The target is dihydrofolate reductase from Phaeodactylibacter luteus.

Target sequence: MKNRDQRYKGNMMLVSCTASKNRQQPMVKLFIAATLDGYIARKDGSIDWLEELPNPSGNDHGYNHFYNSIQGLIMGRQTYEDVAAFDMPWPYAGKPTYVFSRSKMAPFSTPDTSQGGSVSRAWLSSLPEKVRSGLWLVGGGELIGAFLQEKLVDEITLCLFPRLLGEGRPLFKGVYPECVLRRKAVEPFDSGLVNITYDII

Starting minibinder sequence: MDFSLIKVFSDKSLKPSDKEKILRRLTKFLDPDYRYELYFRGSPDRWSVMAFAFIDGQWVFTARLVVRKIPGSDDFEVNRVPYIF

Predicted starting complex, target first:
Amino acid sequence: MKNRDQRYKGNMMLVSCTASKNRQQPMVKLFIAATLDGYIARKDGSIDWLEELPNPSGNDHGYNHFYNSIQGLIMGRQTYEDVAAFDMPWPYAGKPTYVFSRSKMAPFSTPDTSQGGSVSRAWLSSLPEKVRSGLWLVGGGELIGAFLQEKLVDEITLCLFPRLLGEGRPLFKGVYPECVLRRKAVEPFDSGLVNITYDII
Amino acid sequence: MDFSLIKVFSDKSLKPSDKEKILRRLTKFLDPDYRYELYFRGSPDRWSVMAFAFIDGQWVFTARLVVRKIPGSDDFEVNRVPYIF
């Protein structure tokens, strides 16, 4: 059963002083793991340190709940290639994935995958309404910076690992305007990981 | 859980006796109502495992796991990784 009303729950009425702009505004959510010292991967791209965290309760740290809340994915070319290189099915089948690259990419072999347009509100607004209502900005750091530069990120969930990596690929890189965050939630776990969620004002 | 609902793929040799022990430890992270495909990558002492459930006609990623052989033992421990990528 198609439930458009649930998809827009919390939308609406609070939203706009101008009824003529009733279209669902794009919602871009950054959900990403990082070390306490601000890295998302080792210099060579390895994320082996994710596997080293003891997790006695077996908690998924909110992943499934988050994944069920989004309708599409945005990722950079390197991130796409890293996931596609695993010898496994595409993990995001059933939801569109938009891959960003400065050059035209070859046709994709993974399901529901296409090249994204410009890093802009206009491109986001051109997406189907259900899709743009919940977009996961997967990474990496260069694309995150580009989305921040254009003020396109609405929510950040940092899955903060209790680790200092010392060096690596930074979570936040590039130039982007200073922005104010409003804390939405904090969820600590017995693994030592803490999820911190912010809205960007 | 019925192990006939689980299909295992691996990039390295995986002994049938090890597979049985690992599945016994791993199933607490799986919903017994679904079919699964598990993708093992690594070595006999340490596997990274990606778990996919068949839900509503699609294979859905549900968990990333690490399987480690317990030193000096014929048994394994399983840890759920808190983030996929």

All structures and outcomes here are computed, not measured, with each design judged on its modelled interface.

## Y39T/F52A

What happens when two aromatic residues on neighbouring binder strands shrink? Predicted affinity decreases, so the starting design remains the incumbent, the design to beat. Binder Y39 and F52 both rest on target M88 and P89, and F52 also reaches P91. The binder's T39 keeps M88 and hydrogen-bonds to the target's D87 backbone, but A52 only grazes M88. Lost nonpolar coverage probably outweighs the new bond, though the swaps' effects cannot be separated.

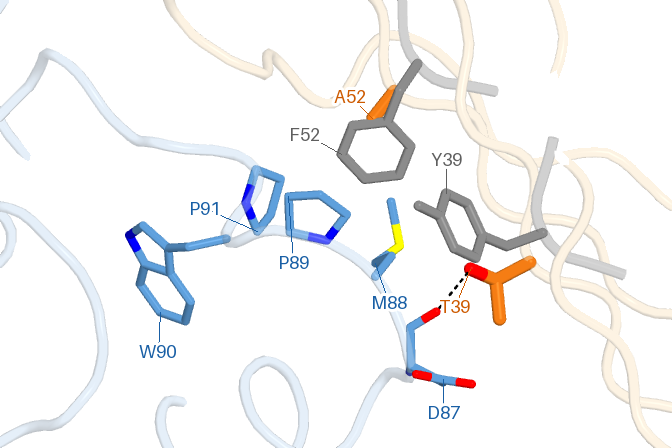
Y39T/F52A beside target D87 to P91, with old side chains gray, new ones orange and target residues blue. The close-ups each come from a single predicted structure, whose polar contacts are dashed; the description keeps to bonds found in a majority of the models.

## S48E

How does an acid fare on the binder's third strand? Predicted binding is essentially unchanged, and the swap is not kept. Binder S48 hydrogen-bonds to target E51, whereas E48 puts a like charge beside it. Binder Y83 also shifts from target F31 toward Y63 and Y92. The contacts do not establish why the apparent repulsion is tolerated.

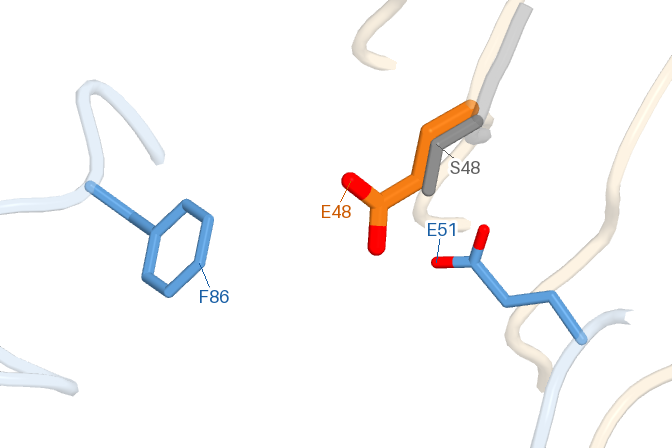
S48E with target E51 and F86.

## S48K/R80Y

What about lysine there, together with tyrosine on the fifth strand? This variant is a poorer predicted binder. Binder K48 replaces the hydrogen bond to target E51 with a salt bridge, and Y80 keeps the arginine's contacts while adding target N59. However, binder P82 loses target F161 and L193, and Y83 loses its bond to the target's F31 backbone. These losses, or the removal of positive charge near target D60, may be responsible.

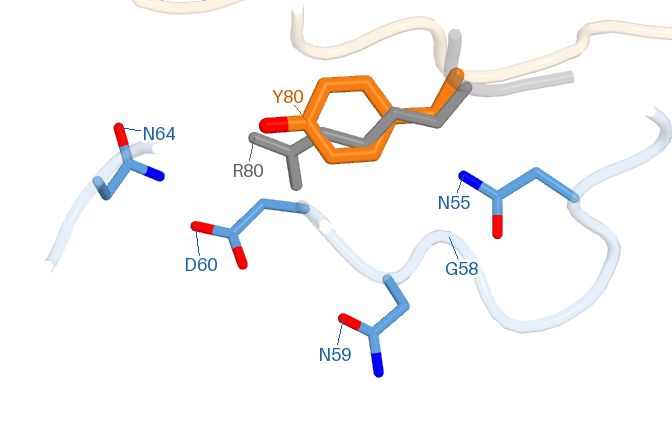
R80Y with target N55, G58, N59, D60 and N64.

## R41F

What does phenylalanine do in place of arginine on the binder's second strand? Predicted affinity increases, and this variant becomes the incumbent. Binder R41 only brushes target D87, while F41 lies against F86, D87 and M88. An aromatic ring likely suits the nonpolar side chains of target F86 and M88 better than a flexible, charged residue does.

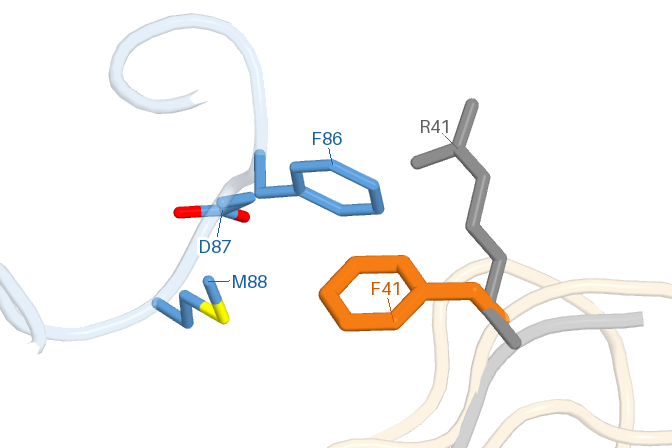
R41F beside target F86, D87 and M88.

## R80D

What follows from reversing the charge at binder position 80? The swap is expected to reduce affinity and is dropped. Both residues bond to target N55 through their backbone, but D80 lacks the arginine's hydrogen bond to the target's G58 backbone and its contact with D60. Aspartate is probably too short, and its charge may be unwelcome near that acidic residue.

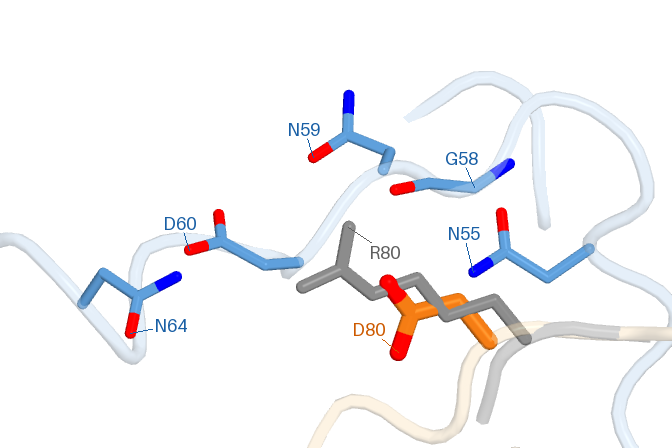
R80D near target N55, G58, N59, D60 and N64.

## F29M/M50F

Does it matter if the binder's helix and third strand trade a phenylalanine and a methionine? Predicted binding stays about level, so the incumbent stands. Binder M29 only skims target N55 and G58, where F29 sits against G58. Binder F50 covers target F86 and M88 as methionine does, while binder F85 loses F86. The ring seems to add little to a patch already covered.

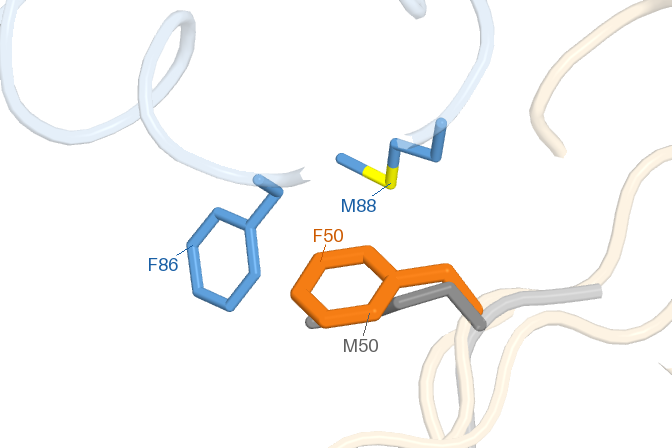
M50F against target F86 and M88.

## P82L/Y83P

How does the binder's terminal loop respond to leucine at 82 and proline at 83? The result is a better predicted binder, and both swaps join R41F in the incumbent.

Binder P82 touches target H61, F161 and L193, whereas L82 sits among the hydrophobic F31, L50, C159 and F161. Binder P83 keeps target Y63 but gives up the tyrosine's packing and backbone hydrogen bond with F31. Further along, binder I84 gains target W136, and F85 gains target P91 and Y92. The whole loop may fit the nonpolar surface better, but neither swap can take the credit alone.

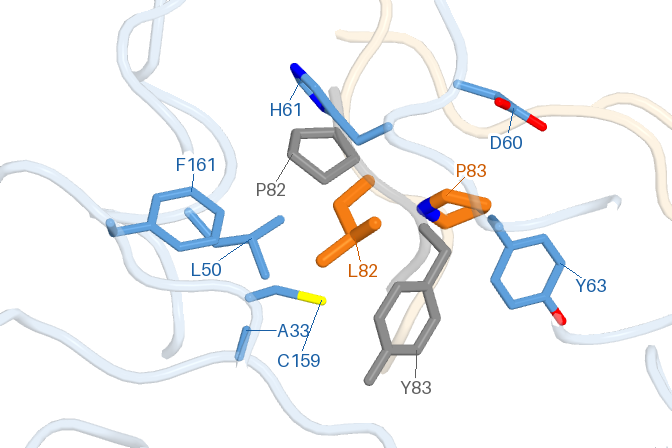
P82L/Y83P among target A33, L50, D60, H61, Y63, C159 and F161.

## F52Y/I84T

What comes of placing hydroxyl groups at two nonpolar binder positions? Predicted affinity hardly moves, and neither swap is kept. Binder Y52 gains a hydrogen bond to the target's P89 backbone but loses M88. Binder I84 contacts target A33, L50, Y63 and W136, while T84 merely grazes I47 and L50. A gain and a loss may cancel, or both effects may be small.

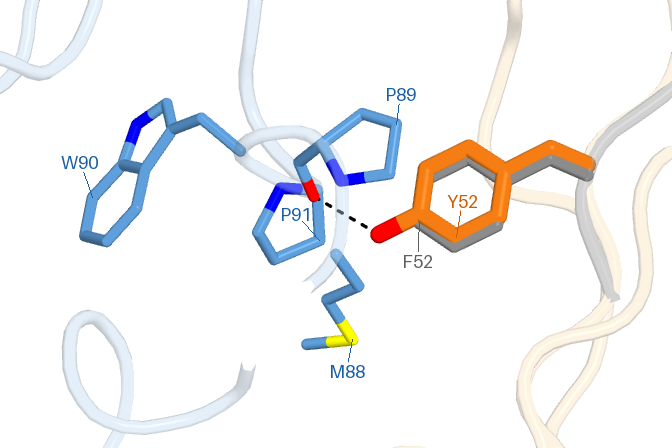
F52Y beside target M88, P89, W90 and P91.

## F29L

Does leucine behave differently from phenylalanine on the binder's helix? Predicted binding is effectively unchanged, and F29 stays. Either side chain makes only glancing contact with target G58, which suggests that this position is peripheral in the incumbent.

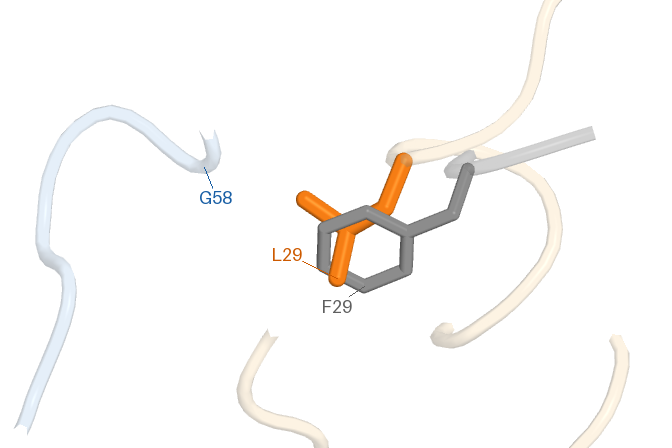
F29L near target G58.

## M50V

What if binder position 50 becomes short and branched? The variant roughly matches the incumbent in predicted affinity and does not replace it. Binder V50 keeps target M88 but no longer reaches F86, and other losses include the bond from binder S48 to target E51. Binder F41 and F85 still cover target F86, perhaps making the methionine's reach dispensable.

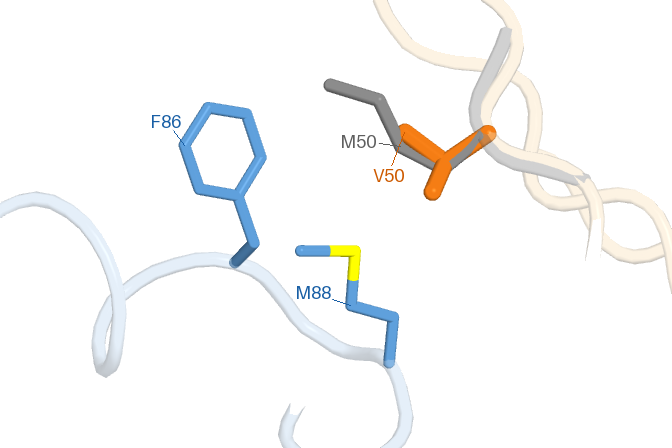
M50V with target F86 and M88.

## R64F/N79Q

How do a ring on the binder's fourth strand and a longer amide on its fifth fare together? Predicted binding is reduced. Binder F64 still touches target E51 but cannot form the arginine's salt bridge. Binder Q79 keeps the backbone bonds to target L53 and N55 and adds one to E51, yet binder S48 and R80 lose their bonds to target E51 and G58, respectively. Depriving the E51 side chain of polar partners is a plausible cause, though neither swap is tested alone.

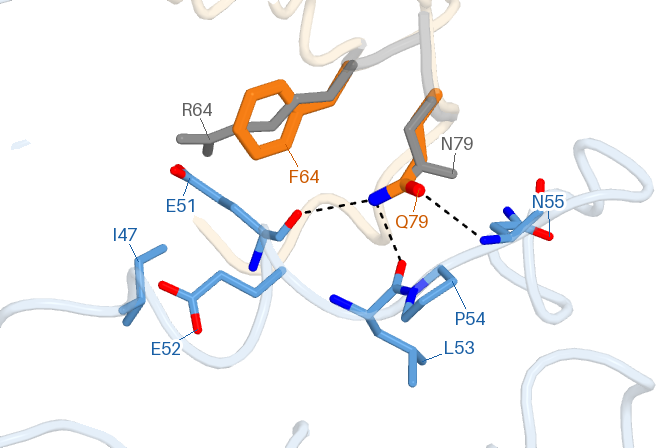
R64F/N79Q with target I47 and E51 to N55.

## V66Q

What does a polar side chain do at binder position 66? Expected affinity stays much the same, so valine is retained. Both residues lie against target E51, and Q66 adds a hydrogen bond to its backbone. That bond may only repay the cost of ordering a flexible amide and removing it from water.

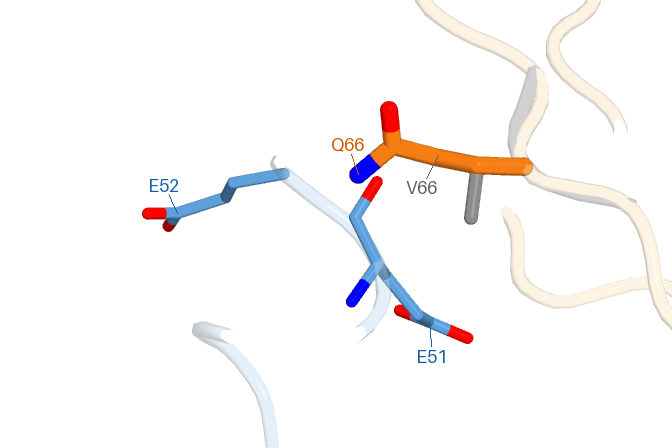
V66Q beside target E51 and E52.

## F52M

How does methionine compare with the ring at binder position 52? There is no appreciable change in predicted binding, and F52 remains. Binder M52 holds target M88 and P91 but loses P89, while binder I84 slips off target W136. A long, flexible nonpolar side chain apparently does much of the ring's job.

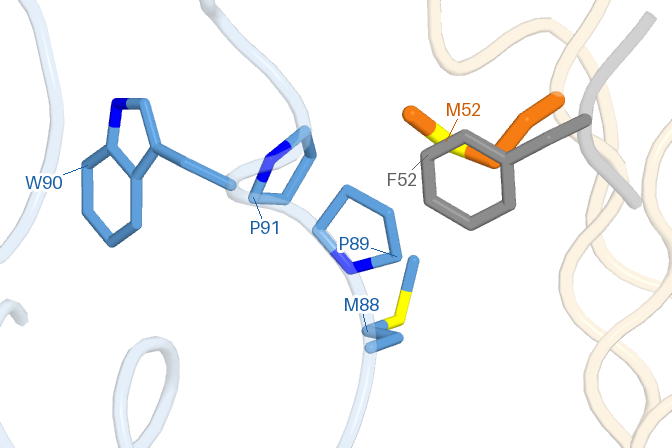
F52M against target M88, P89, W90 and P91.

## F52I/V81I

What happens with isoleucine at binder positions 52 and 81? Predicted affinity decreases sharply. Binder I81 touches target L50 and E51 just as valine does, but I52 has no lasting contact where F52 covers target M88, P89 and P91. Binder F61 also loses target P91, M50 loses target F86, and S48 loses its bond to target E51. Isoleucine's shorter reach at 52 may loosen this face, although extra bulk at 81 could contribute.

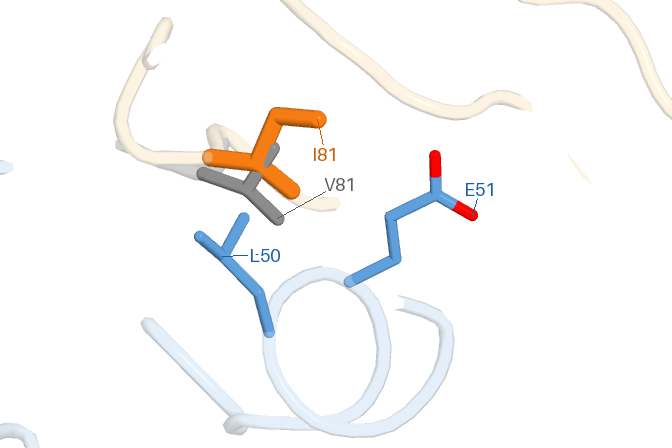
V81I with target L50 and E51.

## I84M

Does an unbranched side chain at binder position 84 make a difference? Predicted binding is about the same, and the incumbent keeps I84. Binder M84 retains target L50 and W136 and exchanges A33 and Y63 for F31, which binder L82 then loses. Nonpolar contact appears to be redistributed with little net gain.

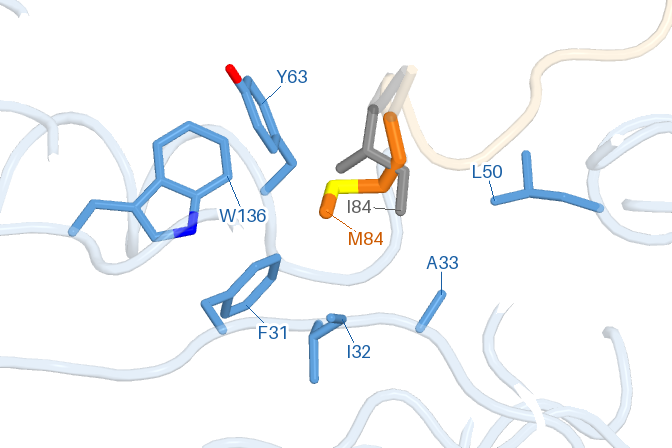
I84M among target F31, I32, A33, L50, Y63 and W136.

## F41G/L82F

What if the binder gives up a ring at 41 and takes one on at 82? The pair makes a poorer predicted binder. Binder G41 has no side chain to cover target F86, D87 and M88. Binder F82 adds target A33, H61 and L193 to the leucine's contacts, but binder V81 loses target L50 and I84 loses target A33. Given the R41F result, removing F41 probably costs something, and F82 may too.

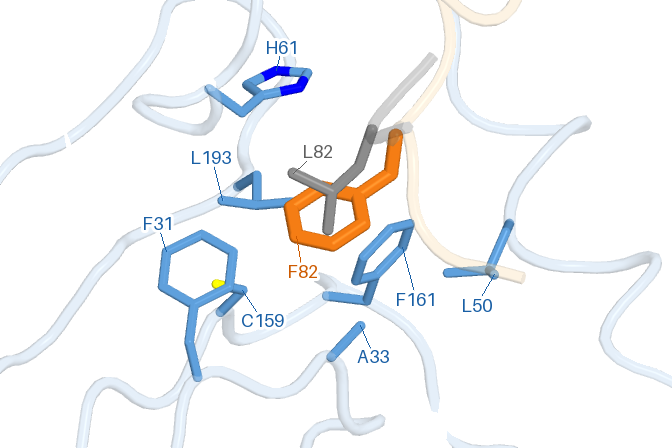
L82F among target F31, A33, L50, H61, C159, F161 and L193.

## F29W/L82F

How does the same loop swap fare with F41 in place and tryptophan on the binder's helix? This combination is also expected to reduce affinity. Binder W29 rests more fully on target G58 than F29 does, while binder N79 loses target P54. Binder F82 again broadens its contacts as its neighbours V81 and I84 lose target L50 and A33. The repeated pattern suggests crowding in the loop, though L82F is never tested alone.

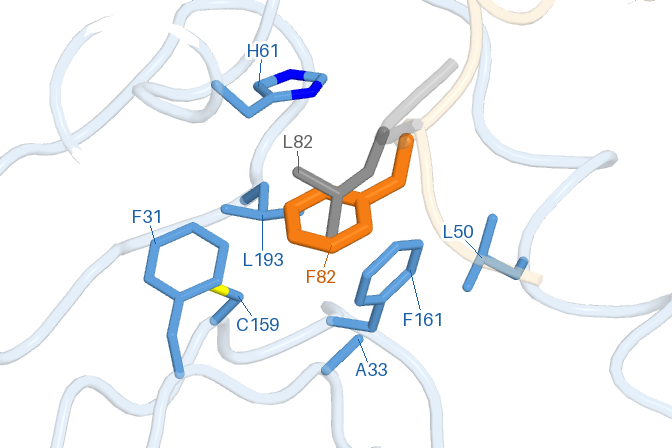
L82F, here accompanying F29W, with target F31, A33, L50, H61, C159, F161 and L193.

## The final design and what the target favors

The best design carries R41F/P82L/Y83P and is a far better predicted binder than the start, with a confidently modelled interface.

Final sequence: MDFSLIKVFSDKSLKPSDKEKILRRLTKFLDPDYRYELYFFGSPDRWSVMAFAFIDGQWVFTARLVVRKIPGSDDFEVNRVLPIF

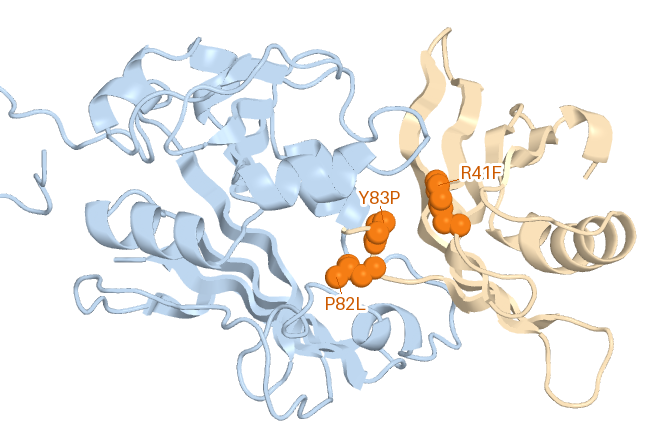
The final complex, with the target pale blue, the binder pale orange and the side chains of R41F/P82L/Y83P as orange spheres.

The predictions favor nonpolar cover over the target loop from F86 to P91, supplied by binder Y39, F41, M50, F52, F61 and F85. Phenylalanine suits position 41, position 52 appears to need a ring or a long nonpolar chain, and position 50 accepts several hydrophobic shapes. For the target surface around F31, L50, Y63, C159 and F161, they favor binder L82 paired with P83, while position 84 is more permissive.

Among polar contacts, they favor keeping binder R80 near target G58 and D60 and, less certainly, binder R64 beside target E51 with N79 bonding to the target backbone. Extra hydrogen bonds bring no evident predicted gain.

The predictions argue against aspartate at binder position 80. On the evidence of paired swaps only, they also discourage Y39T/F52A, S48K/R80Y, R64F/N79Q, glycine at 41, phenylalanine at 82 and, most strongly, F52I/V81I.